Designing a minibinder against acylphosphatase

The target was a bacterial acylphosphatase.

Target sequence: MQHVHLLVKGRVQGVGFRFSAQQKAKEFNITGWVRNRNDGSVEIEAEGQDEDMTSFIEAIKQGPSPYAKITDVDIDEASTLEGYKAFDIK

Starting binder sequence: SEELERERARREKENVRRVVREKREKLARYYEENRDSPEHRRLVEKTLENLEEYLEIAEKAKTSAEVFGALMYAFFAFKDFLDNVEQLDQ

Every structure and binding outcome here came from prediction, not measurement.

1. The first design made the replacement N84T in binder helix 3, where N84 hydrogen-bonded to target Q13 and N36. When binding was evaluated, N84T was predicted to hurt it badly. T84 only grazed target N36 and N38, and the hydrogen bonds were gone. Threonine is polar too, but it is shorter and branched, and probably could not reach the amide's partners. The starting design remained the running best.

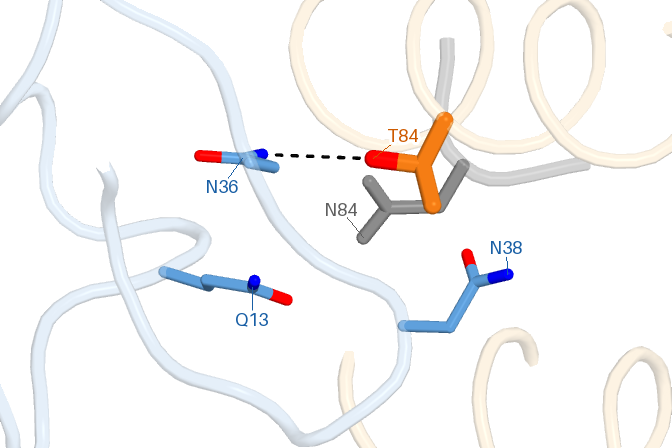
N84T beside target Q13, N36 and N38, with the old side chain in gray, the new one in orange and target residues in blue. The close-ups each come from a single predicted structure, whose polar contacts are dashed; a bond that most other predictions lack is treated as absent in the text.

2. K23F/F75Y/K79G altered binder K23 in helix 1 and F75 in helix 3, neither in steady contact with the target, and K79 in helix 3, which brushed target R18. Following these replacements, the target was expected to be bound worse than by the running best. G79 still lay at the fringe of target R18, but binder D83 stopped packing against that arginine. Glycine may have loosened the helix in this setting, although no replacement could be singled out. The set was dropped.

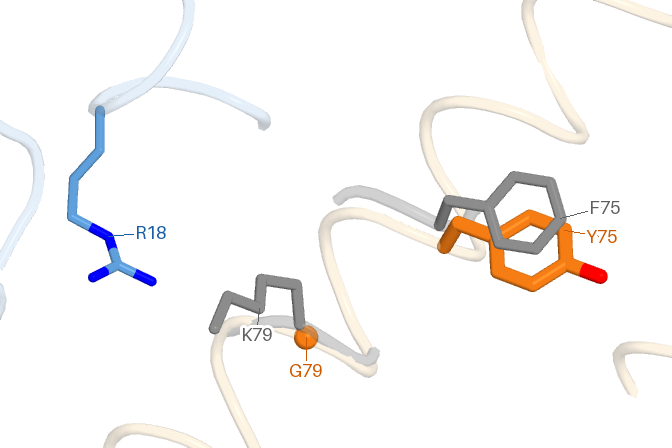
K79G and F75Y, shown with target R18.

3. The next change was K26E/L43E/V44I, at binder positions in helix 1 (K26) and helix 2 (L43 and V44) with no lasting target contact. Its predicted effect was a tighter hold on the target. The new side chains did not engage the target either, so contacts did not explain the gain. The added negative charge might have suited the target's arginine-bearing site, or the helices might have settled differently. This design became the running best.

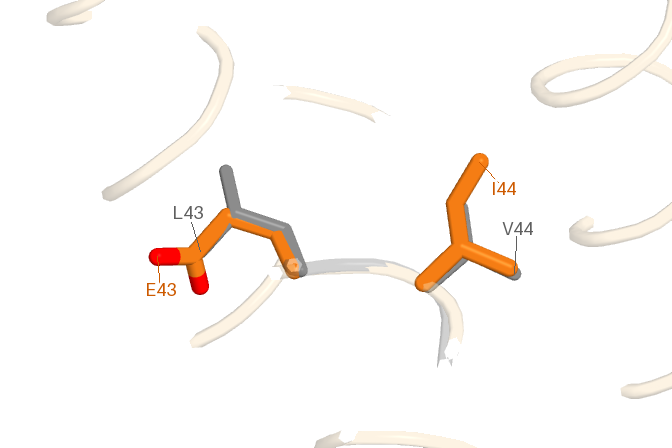
L43E and V44I on the binder, with no target residue near enough to draw.

4. N50G/D80L/Q87S involved both helix 2 and helix 3. Binder N50, in helix 2, hydrogen-bonded to target R11 and rested against G14. In helix 3, binder D80 formed a salt bridge with target R18, lay against G14, and hydrogen-bonded to N36 and the G14 backbone, while binder Q87 skimmed target N36 and N38. The result was modelled as a far looser binder than the running best and was discarded. It could not be placed reliably on the target, so its new contacts were unknown. Leucine cannot supply aspartate's charge or hydrogen bonds, a plausible cause, though the other replacements may have contributed.

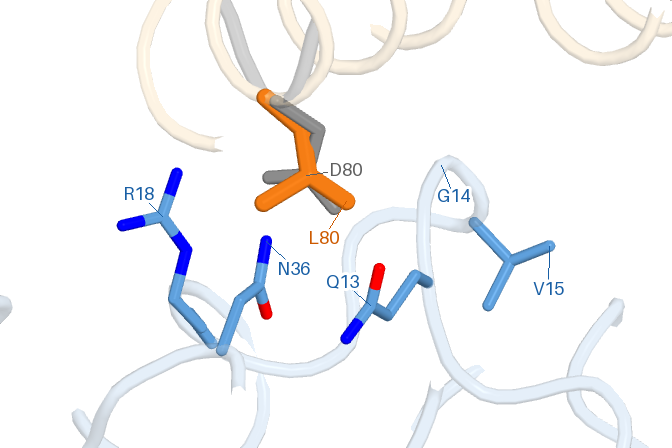
D80L laid onto the earlier design's pose, with target Q13, G14, V15, R18 and N36.

5. R42K exchanged one positive side chain for another in binder helix 2, where R42 had no regular target partner. In the prediction, it neither helped nor hurt binding. K42 found no partner either, and keeping the charge at such a position presumably changed little. R42 stayed.

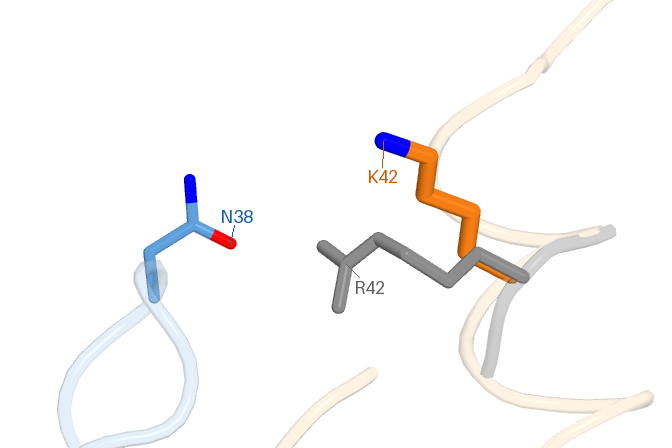
R42K, shown with target N38.

6. Y73N/D80K/D83I lay entirely in binder helix 3. Y73 nestled against target V15, G16, P66 and Y67, binder D80 linked target G14, R18 and N36, and binder D83 leaned on target R18 in a salt bridge. After these replacements, the target was expected to be bound far worse than by the running best. No dependable bound arrangement emerged. The design removed an aromatic surface and put a lysine and an isoleucine where carboxylates had met an arginine, so lost packing and unfavorable charge were both likely causes. It was not kept.

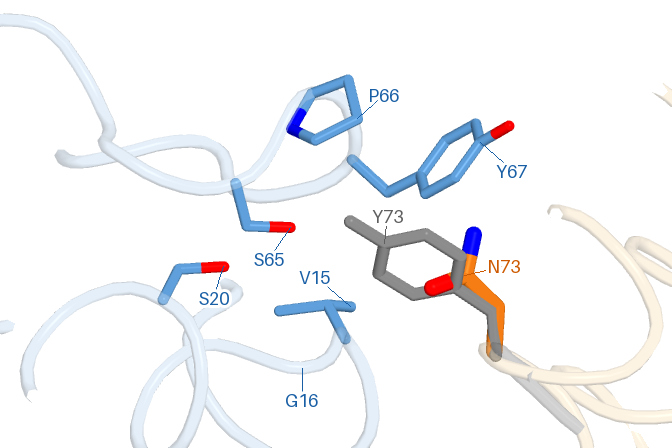
Y73N laid onto the earlier design's pose, with target V15, G16, S20, S65, P66 and Y67.

7. The change here was N50L alone, in binder helix 2, where the asparagine hydrogen-bonded to target R11 and sat against G14. The computed hold on the target became tighter. L50 gave up the hydrogen bond and packed against both target R11 and G14. Arginine has a nonpolar stretch below its charged tip, and glycine leaves the backbone open to close approach, so covering this surface was probably worth more than a hydrogen bond competing with water. N50L was carried forward.

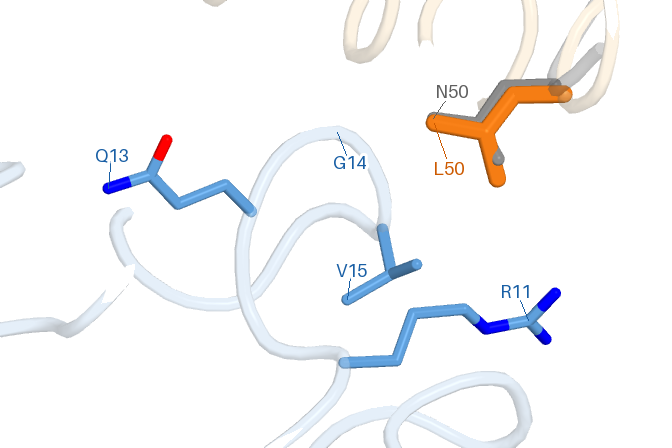
N50L beside target R11, Q13, G14 and V15.

8. E5D/K23F/A74V was evaluated next. Binder E5 and K23 in helix 1 and A74 in helix 3 had no consistent contact with the target. The resulting design was a tighter predicted binder than the running best. The new residues also stayed off the target, while binder Y73 lost its packing against target G16, and binder A77 lost its packing against target G14. Contacts therefore offered no explanation. Larger nonpolar side chains may have firmed up the helical bundle, but that was only a guess. All three replacements were kept.

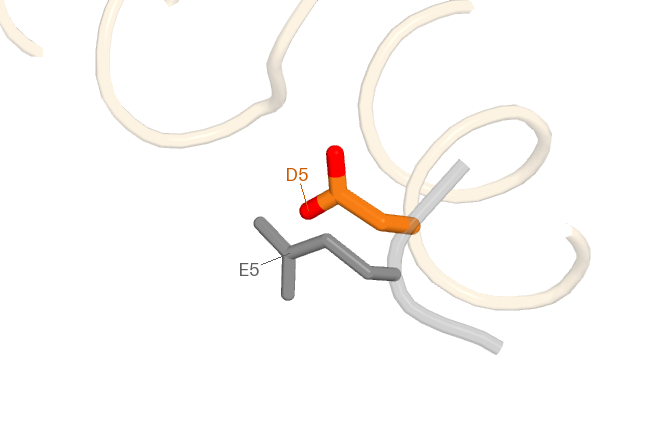
E5D on the binder, with no target residue within drawing range.

9. R24K/Y31R/T63S replaced binder R24 and Y31 in helix 1 and T63 in a loop, none of which engaged the target. Together they made no clear difference to predicted binding. The new side chains made no steady target contacts, which probably explained why even an aromatic-to-charged swap was tolerated. The running best was unchanged.

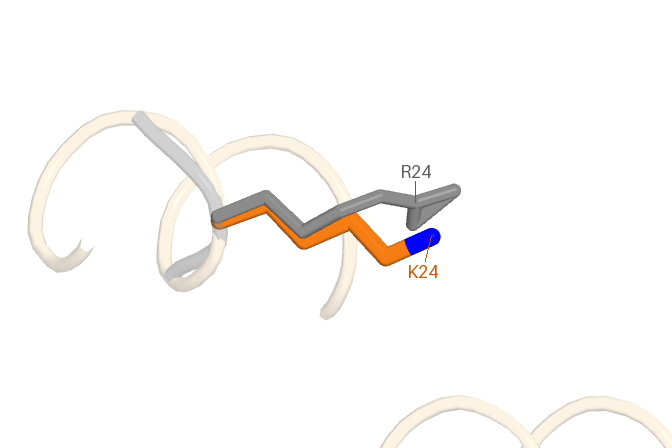
R24K on the binder, with no target residue close enough to show.

10. L50N/F75Y/Q87R changed binder L50 in helix 2, which covered target R11 and G14, along with two helix 3 residues: F75, without a target partner, and Q87, lightly touching target N36 and N38. With these replacements, the target was expected to be bound worse than by the running best. N50 hydrogen-bonded to target R11 and the G14 backbone, binder R87 hydrogen-bonded to the target N36 backbone, and binder Y73 regained target G16. Binder Y75 stayed uninvolved. New hydrogen bonds thus did not guarantee a better prediction. Losing the leucine was a likely cause, given design 7, though it was not isolated here. L50 stayed, and the set was dropped.

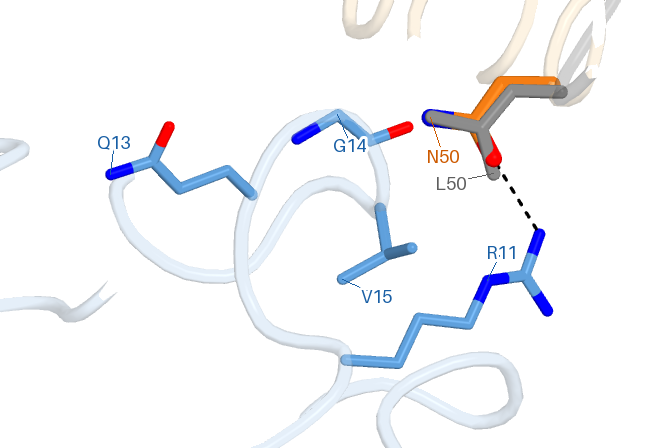
L50N beside target R11, Q13, G14 and V15.

11. The change L50S/Y54I/Y73Q spanned binder helices 2 and 3. L50 lay against target R11 and G14, binder Y54 hydrogen-bonded to the target G14 backbone and pressed on Y67, and binder Y73 covered target V15, P66 and Y67. The predicted hold on the target was far looser. No trustworthy placement was found from which to read new contacts. Smaller side chains probably left the target's loops poorly covered, although each replacement's share was unknown. The running best stood.

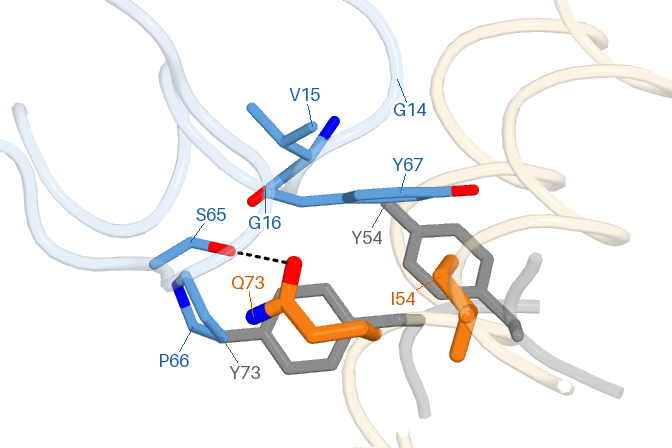
Y73Q and Y54I, shown with target G14, V15, G16, S65, P66 and Y67.

12. Under evaluation next was P38E/A61R/K79G. Binder P38 in helix 2 and A61 in a loop had no steady target contact, while K79 in helix 3 grazed target R18. This design was modelled as about as tight a binder as the running best. R61 just reached target Y67, and binder G79 had no lasting contact. Such glancing contacts apparently mattered little, and the result suggested that K79G need not be harmful in every setting. The set was not adopted.

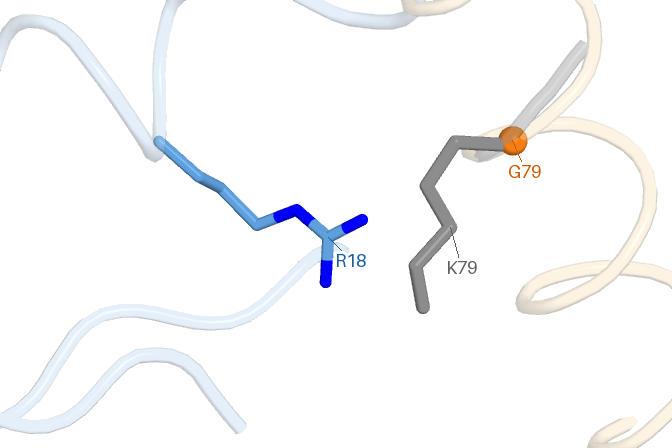
K79G, shown with target R18.

13. L48E put a charge in binder helix 2, where L48 had no persistent target contact. Binding was computed to be neither helped nor hurt. E48 also stayed clear of the target. Burying a glutamate is usually costly, so this position may have been at least partly exposed. The running best kept L48.

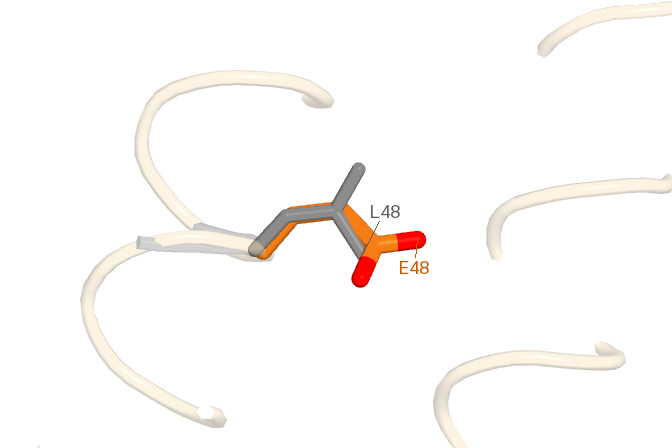
L48E on the binder, with no target residue near enough to draw.

14. R10E reversed a charge in binder helix 1, where R10 did not engage the target. Following the replacement, the target was expected to be bound about as well as by the running best. E10 gained no target contact. Extra negative charge was apparently not useful everywhere, which cautioned against a simple net-charge reading of design 3. R10 was retained.

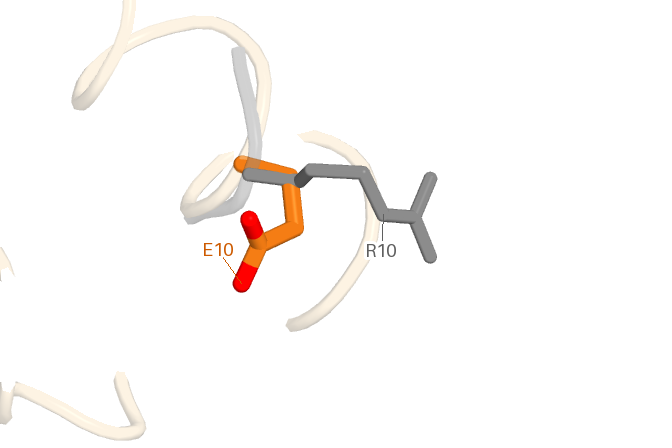
R10E on the binder, with no target residue within drawing range.

15. The change was D80Q, in binder helix 3, where the aspartate paired with target R18, sat against G14, and hydrogen-bonded to N36 and the G14 backbone. Its modelled effect was a much looser hold. The binder no longer took up a reliable position on the target. Glutamine can still hydrogen-bond, but it is neutral and one carbon longer, so the site probably depended on aspartate's charge, its short reach or both. This lone replacement suggested that losing D80 could also have sufficed to undermine designs 4 and 6. D80 stayed.

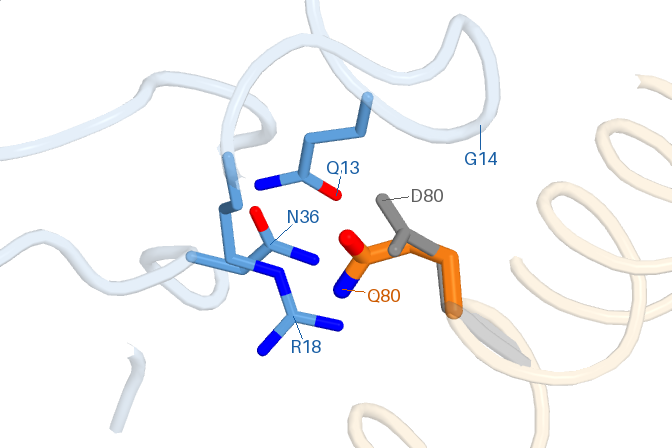
D80Q laid onto the earlier design's pose, with target Q13, G14, R18 and N36.

16. R24K/Y30E/F75Y altered binder R24 and Y30 in helix 1 and F75 in helix 3, all without regular target contacts. The resulting binder was predicted to be about as tight as the running best. None of the new residues engaged the target, which probably explained the tolerance and made F75Y a less likely cause of the losses in designs 2 and 10. The set was not carried forward.

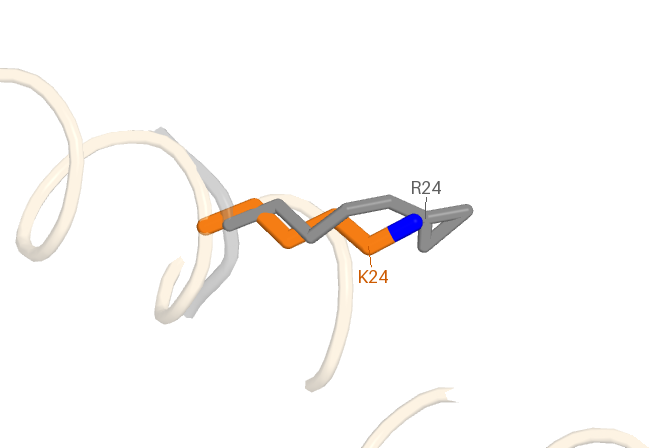
R24K on the binder, with no target residue close enough to appear.

The best design overall was design 8, which carried E5D/K23F/K26E/L43E/V44I/N50L/A74V relative to the start. It was predicted to bind far better than the starting binder, with a confidently modelled interface.

Final binder sequence: SEELDRERARREKENVRRVVREFREELARYYEENRDSPEHRREIEKTLELLEEYLEIAEKAKTSAEVFGALMYVFFAFKDFLDNVEQLDQ

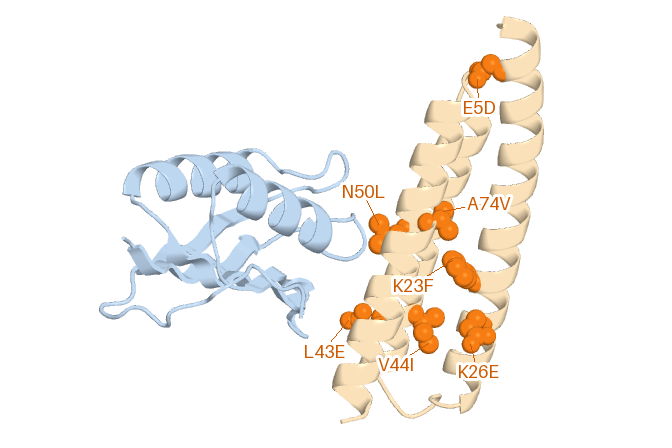
The whole final complex, with the target in pale blue, the binder in pale orange and side chains that differ from the start as orange spheres.

Against this target, the predictions favored a closely fitted polar patch beside nonpolar packing, supplied by binder helices 2 and 3. The clearest preferences came from single replacements: aspartate at binder position 80 for target G14, R18 and N36, asparagine at 84 for target Q13 and N36, and leucine over asparagine at 50 for target R11 and G14. The predictions also favored keeping binder Y54 and Y73 against the target loops around G14, V15, P66 and Y67, although those tyrosines were only replaced in combinations.

Other contacts completed the final interface without being tested singly. Binder E53 and D83 formed salt bridges with target R11 and R18, respectively, and binder K46 hydrogen-bonded to target Q13. Binder I57 met target Y67, and binder F76 covered target G16 and F19.

The predictions disfavored giving up the aspartate at binder position 80, trading the amide at 84 for threonine, and shrinking the leucine and tyrosines together. Positions away from the target were mostly tolerant, and some combinations there improved predicted binding for reasons the contacts did not reveal.